Q: The target is ferrochelatase, with this sequence: MEFELQIIKWRVLVFFYMANRGVLMINVGTPDEPTVESVRSYLREFLLDPDVIDAPYLIRQLLVRGIILRVRPRKVAPLYKKIWMEEGSPLRVYSERIADSVSATLNDIKIEHAMRYGNPSIKDGLQKLMDSGVNELLLLPMFPHHAQATTETALKHAYKELKDLDWQPDVIEMGNFQTDDNYINPLASSIEPHLDDDTHLLFSYHGLPVSHVKRVDRSKNHCQKVDNCCSISCDANELCYGHHCMETSIAVSKKLGLPSDRWSISFQSRLGPVKWLTPSTSDMVRTLVERGVRKLAIVAPAFLADGLETLEELDIGIREEFEEHGGQRLTVIKCLNDNPDWIAGLTDMVEQKFSPSVPA

The starting minibinder is: FEFDLDRVDDEFYRRLYFYLMDVARERGDEDFIEYLEDNKEENGYYFDLDELFFAMNYYNPEYLEDFAFFLLEWFQ

Computed backbone of the complex, before any changes:
Amino acid sequence: MEFELQIIKWRVLVFFYMANRGVLMINVGTPDEPTVESVRSYLREFLLDPDVIDAPYLIRQLLVRGIILRVRPRKVAPLYKKIWMEEGSPLRVYSERIADSVSATLNDIKIEHAMRYGNPSIKDGLQKLMDSGVNELLLLPMFPHHAQATTETALKHAYKELKDLDWQPDVIEMGNFQTDDNYINPLASSIEPHLDDDTHLLFSYHGLPVSHVKRVDRSKNHCQKVDNCCSISCDANELCYGHHCMETSIAVSKKLGLPSDRWSISFQSRLGPVKWLTPSTSDMVRTLVERGVRKLAIVAPAFLADGLETLEELDIGIREEFEEHGGQRLTVIKCLNDNPDWIAGLTDMVEQKFSPSVPA
Amino acid sequence: FEFDLDRVDDEFYRRLYFYLMDVARERGDEDFIEYLEDNKEENGYYFDLDELFFAMNYYNPEYLEDFAFFLLEWFQ
């Protein structure tokens, strides 16, 4: 009996050392082609998600299928055509390059990328990792800053697909990394070559409605009620998107040695005149030119890979506004994409998550 | 089911504006009232239905149900 129990304990220890590790890198998604039909297909998945459109099933089906999918794809498809690469959608191309580059460095860990909406799907990515024999799975939403519309929906859908596949690996989540040096250092290094004495730095983050950021304020007395609420770290804003964005901006500016009058923060991608996080990127650009800024560098830290919101919205749209208001030079800094310093940082973050933690 | 979008004319937008304004006032929704007023100042009664859809979803998804009811009566 004692000898047999020791054999069982040894087999458990040996089996534990045979962990087969995998990572699923998850981004928002992109259409398969820059055509009206492909954009419609992508938007159908996105807009019929009750977490995106909070309406009863029949109301959502009626409005989305009856109106929105007839109107919006025709507006959006030309924008994708402007930024489409020979290899396909920039978001998908760069997501593939990131995964391939990390995989080349971590040859003992299986790396797959997936899209919350569109292809390759989270289900497809999980299926590949399951078929490879993965039993320790890292879920990695490619979003440094916490948001329900990005981080949480990606994880929620991944857990749903794990259940549907009847697959129970040991799951680890990356978490947010808005101030992790493995992210901040390569980001700062990517910005530095674009700055001279006359260049102002603008951090442009994806916007959220004010109501969405207030939902995560557990105190109900901090968000939008305390002066400089995003600049103060406390329990009330631990998961606040606006606070995370400010933390990144401060950390990068400090790393670059920029005084507070040499950088600004703004929020892009507003939809309509609802109350969004302010200032908008468009308003901030106008304000900066009025203050005498003539050379501007914009970086979009919320996007780890370039896509529509950076290549079209910033590099075309905001450039036109800056020049119309009297600006001289706008530099839109590329997202990290597959930058070697970022790949090294991302690789270290992945390895750190798979390091066992031994409680005392 | 698809709506005949050729029937979306100036009278459609005018009736939609007053309908949504009445609903928003009944709910005391100052933020959505401001949105509707700002849109009217900028665009008249015209709505970009795409933008309106997303605005309603963000302010209060119950407006999507009111909008669906309006559409069903208009296209009846």

A: All structures and binding changes here come from computer predictions, not measurements.

Q: The first candidate is F54Q, in the binder's third helix, where F54 rests against target L47, I53, R72 and L271. How does it fare?

A: It is predicted to bind worse, so the start remains the running best. The variant cannot be placed reliably on the target. Polar glutamine is probably a poor substitute for an aromatic ring in this largely hydrophobic patch.

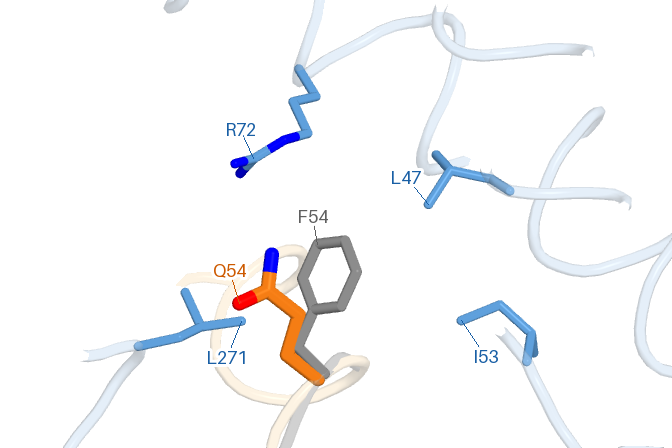
F54Q laid onto the earlier design's pose, with the old side chain gray, the new one orange and target L47, I53, R72 and L271 blue. The close-ups each come from a single predicted structure, whose polar contacts are dashed; the text follows the consensus of the predictions, so the two can differ.

Q: In the same helix, Y58 touches target P209, H212 and W276. What does Y58A do?

A: It is predicted to improve binding and joins the running best. Alanine keeps P209 and W276, loses H212, and makes a backbone hydrogen bond to target S211. A small side chain may let the helix settle more comfortably.

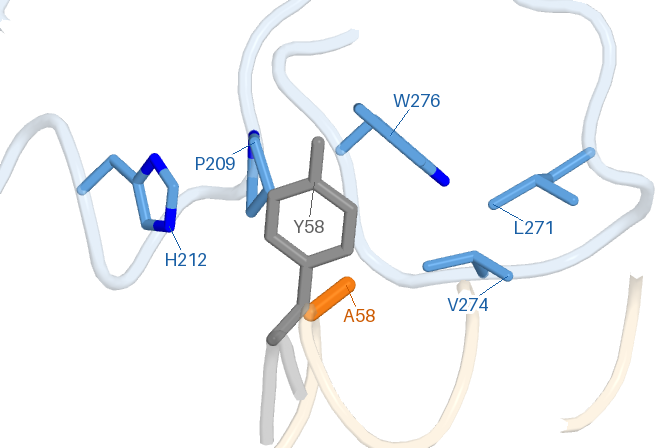
Y58A with target P209, H212, L271, V274 and W276.

Q: Binder loop residue F3 lies against target L62, G66 and I67, with a backbone hydrogen bond to target R70. What about F3V?

A: The calculation disfavors it. Valine keeps the hydrogen bond, G66 and I67, but no longer reaches L62. Glycine leaves an open spot on the target helix, which a broad ring probably covers better.

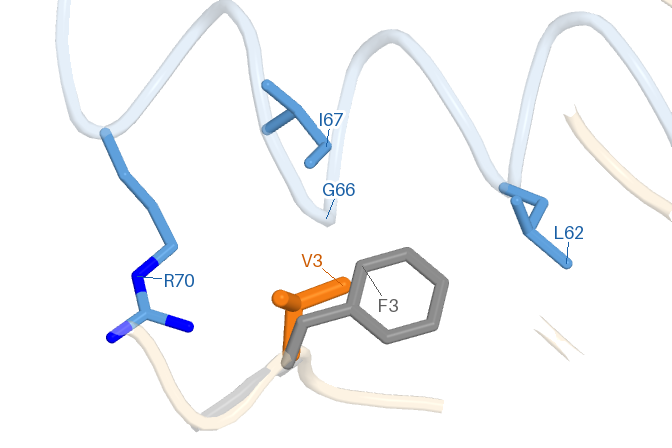
F3V with target L62, G66, I67 and R70.

Q: And F1R with L64I? Binder loop residue F1 touches target L62, while L64, in the fourth helix, meets target A55 and L63.

A: This candidate is a poorer predicted binder. R1 finds no stable partner, I64 keeps only A55, and binder D31 loses contact with target K275. Reduced hydrophobic cover of L62 and L63 may be responsible, though either mutation could account for the decline.

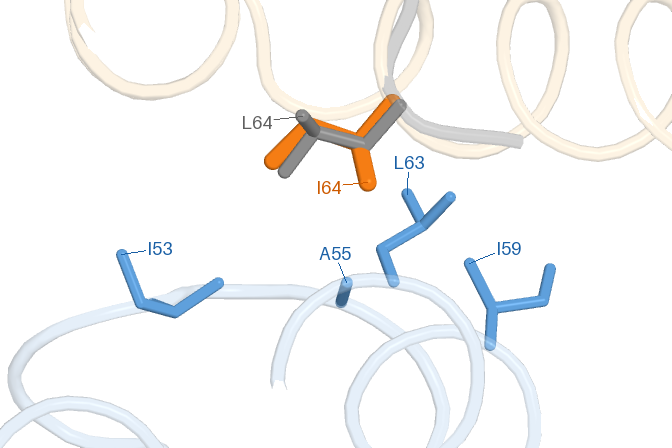
L64I with target I53, A55, I59 and L63.

Q: F67, in the binder's fourth helix, also sits against target L63. How does F67M do?

A: It is predicted to impair binding. Methionine only grazes L63, and a new contact between binder L71 and target I67 does not compensate. The flexible chain probably covers the leucine less well than a rigid ring.

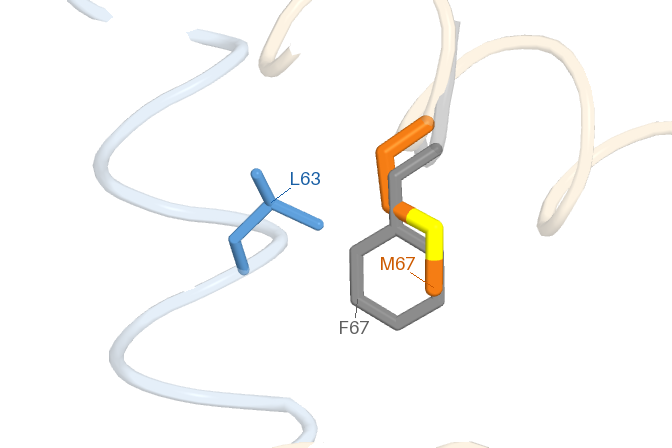
F67M with target L63.

Q: What about F1P with D50G? Binder F1 touches target L62, and D50, in the third helix, leans on target R72 and forms salt bridges with it and K75.

A: The pair is predicted to be very harmful, and no dependable bound arrangement emerges. Glycine removes the charge that matches those basic residues and may loosen the helix, while proline removes an aromatic ring. Their effects cannot be separated.

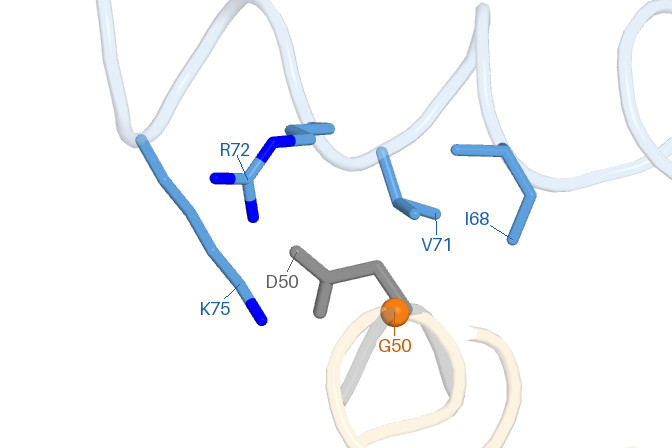
D50G laid onto the earlier design's pose, with target I68, V71, R72 and K75.

Q: L5, in the binder's opening loop, rests against target R70. What happens with L5D?

A: It is predicted to bind far worse, and its placement is uncertain. Although aspartate might seem suited to arginine, leucine probably lies along the nonpolar stem of R70, where a short, charged group would be costly to bury.

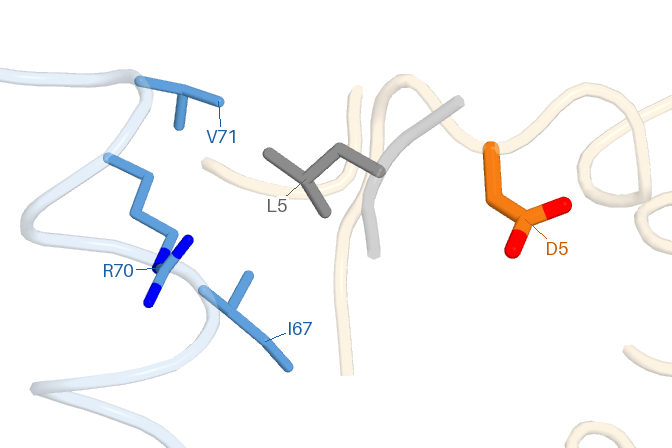
L5D with target I67, R70 and V71.

Q: Binder loop residue D48 forms a salt bridge with target K75. What happens with D48E?

A: It is strongly favored by the calculation and joins Y58A in the running best. Glutamate makes the same salt bridge, while binder D50 stops packing against target R72. The extra reach may improve the bridge's geometry, but the contacts do not explain so large a gain.

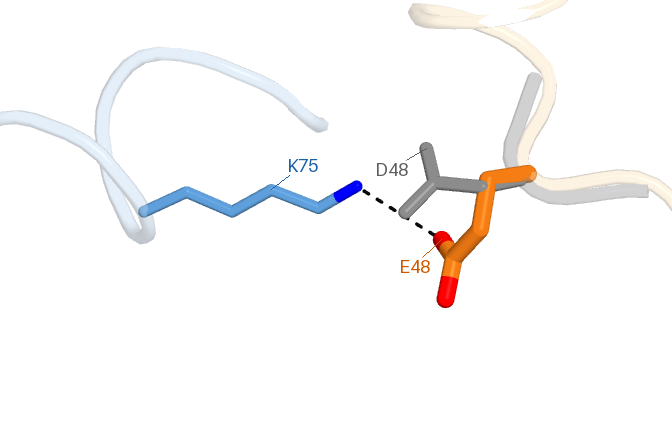
D48E with target K75.

Q: Binder A58 now touches target P209 and has its backbone hydrogen bond to S211. What does the reversal A58Y do?

A: It is predicted to impair binding, so alanine stays. Tyrosine touches target P209 and H212 but loses the S211 bond. Binder E2 and D50 gain contacts with target R70 and R72, and binder E34 forms a salt bridge with target K275, without offsetting the loss. Again, a small residue seems to fit better.

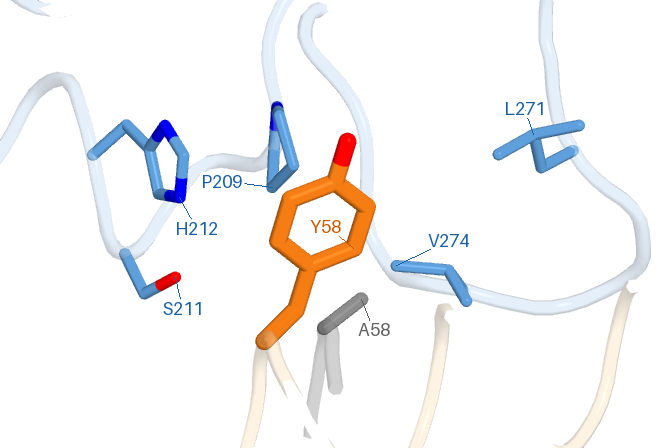
A58Y with target P209, S211, H212, L271 and V274.

Q: M56, in the binder's third helix, has no consistent contact with the target. How about M56L?

A: It is predicted to be harmless but no real help, so the running best keeps methionine. Leucine likewise finds no lasting partner, which probably explains the indifference, although binder Y35 loses contact with target V274.

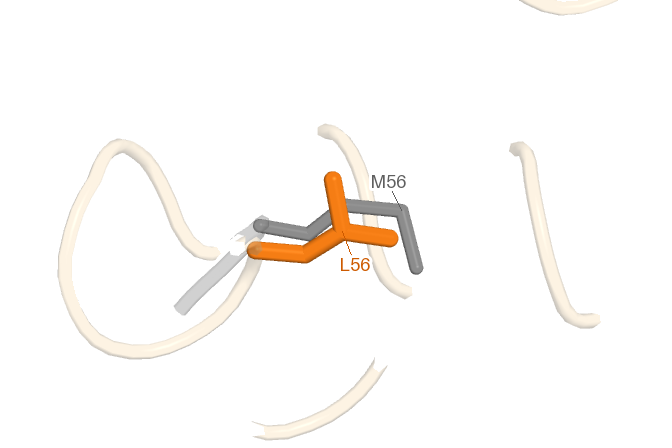
M56L, with no target residue close enough to draw.

Q: What about F3L with A68I? Binder F3 covers target L62, G66 and I67 and bonds to R70, while A68, in the fourth helix, touches target I59 and L63.

A: The result is a poorer predicted binder. L3 keeps only I67 and the backbone bond. I68 adds target L62 to alanine's contacts, but binder L72 loses it. Elsewhere, binder D50 regains target R72, E51 bonds to the backbone of target G272, and Y35 leaves target V274. Losing the ring may matter, as with F3V, but neither mutation is tested alone.

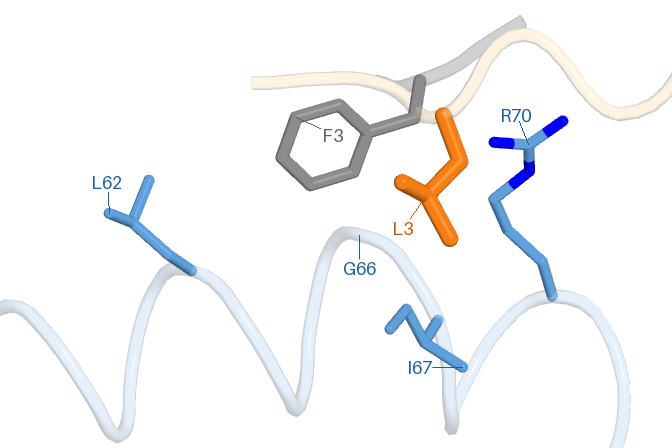
F3L with target L62, G66, I67 and R70.

Q: And F3K, replacing that same ring over target L62, G66 and I67?

A: The calculation strongly disfavors it and gives no trustworthy pose. Lysine probably suits this nonpolar patch poorly, and nearby target R70 may repel its charge.

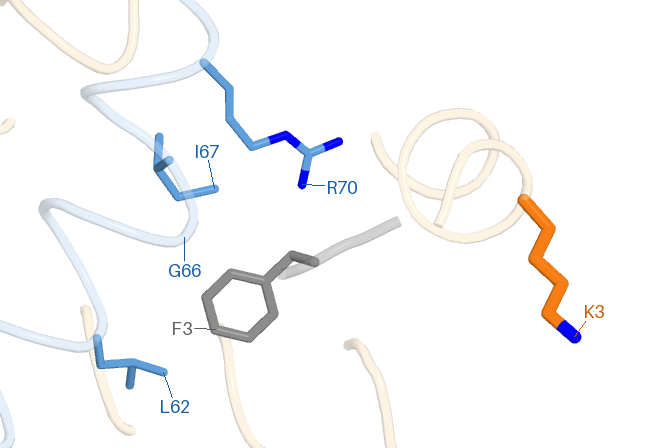
F3K laid onto the earlier design's pose, with target L62, G66, I67 and R70.

Q: What about N39I with N57Q? N39, in the binder's second helix, has no regular target partner. N57, in the third, touches target I53 and hydrogen-bonds to the backbone of V52 and D54.

A: Together they are predicted to be helpful, and both enter the running best. Q57 keeps those interactions and also lies against D54, while I39 still makes no persistent contact. Binder D50 regains its packing against target R72, and Y35 loses target V274. The longer amide may fit the target loop better, but I39 could contribute indirectly.

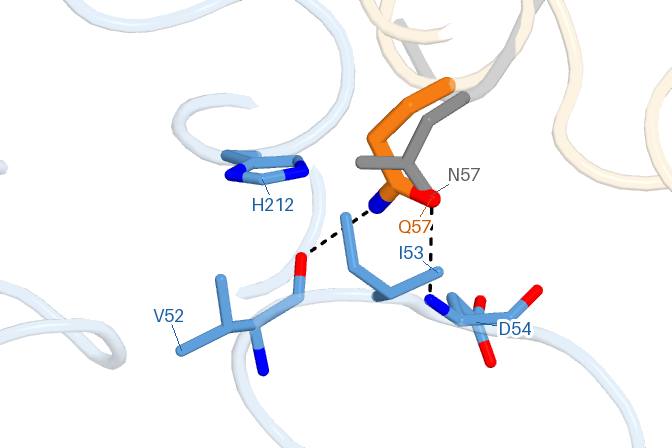
N57Q with target V52, I53, D54 and H212.

Q: D31, in the binder's second helix, touches target K275. How does D31F fare?

A: It is predicted to bind worse. Phenylalanine meets target P273 and V274 instead, while binder E2 gains target R70 and F1 loses target L62. An acid near the lysine may be worth more than the added hydrophobic contact.

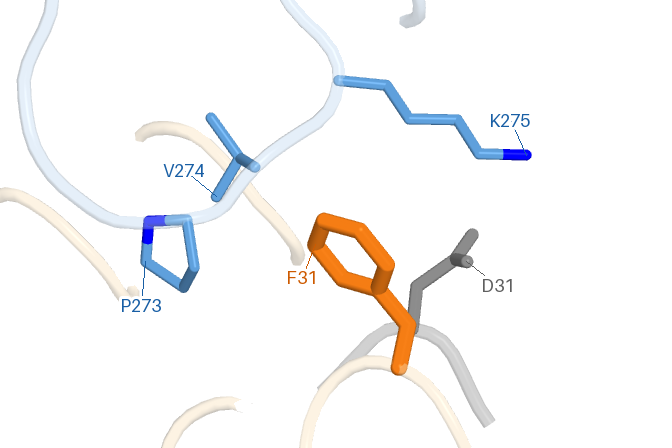
D31F with target P273, V274 and K275.

Q: Returning to binder F67, which rests on target L63, what does F67S do?

A: It is predicted to be harmful. Serine makes no lasting target contact. Binder F53 trades target I53 and V64 for I67, D50 stops packing against target K75, and binder Y35 and I39 gain target V274 and P273, respectively. As with methionine, poorer cover of L63 is a likely cause, and the ring may also support neighboring side chains.

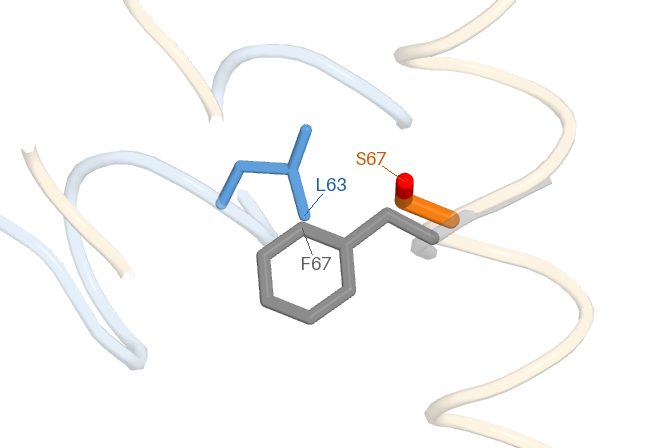
F67S with target L63.

Q: Which candidate is best overall?

A: The one carrying N39I, D48E, N57Q and Y58A. It is a far better predicted binder than the start, with a confidently modelled interface. Its sequence is: FEFDLDRVDDEFYRRLYFYLMDVARERGDEDFIEYLEDIKEENGYYFELDELFFAMQAYNPEYLEDFAFFLLEWFQ

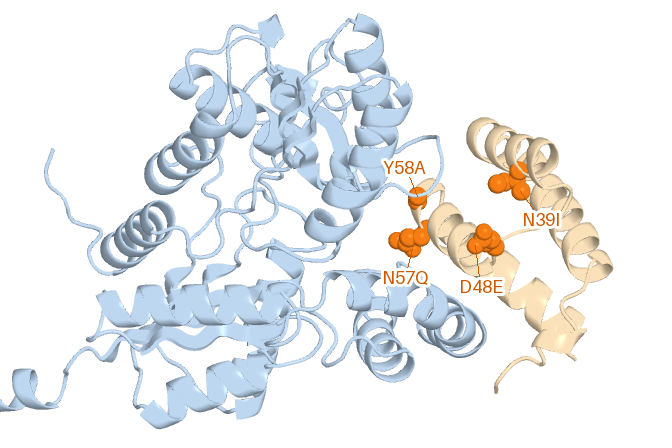
The whole final complex, with the target pale blue, the binder pale orange and side chains that differ from the start as orange spheres.

Q: What does this target want from a binder?

A: The predictions favor broad hydrophobic cover of the target's helical surface from I59 to I68. Phenylalanine beats every replacement tried at binder positions 3 and 67, and also at 54, beside target L47 and R72. Leucine at 5 is much preferred to aspartate. Binder F1, L49, F53, L64, A68 and L72 complete this face, though none is tested alone.

Around it, the predictions favor acids facing target R72 and K75: glutamate at binder position 48 and, less certainly, aspartate at 50. They also prefer aspartate to phenylalanine at 31, near target K275, and small alanine to tyrosine at 58, beside target P209. Glutamine at 57, bonding to the target backbone, is favored together with isoleucine at 39.

The changes to avoid, by these predictions, are shrinking the aromatic contacts, stripping the acids beside the target's basic residues and, especially, putting charge at binder positions 3 or 5.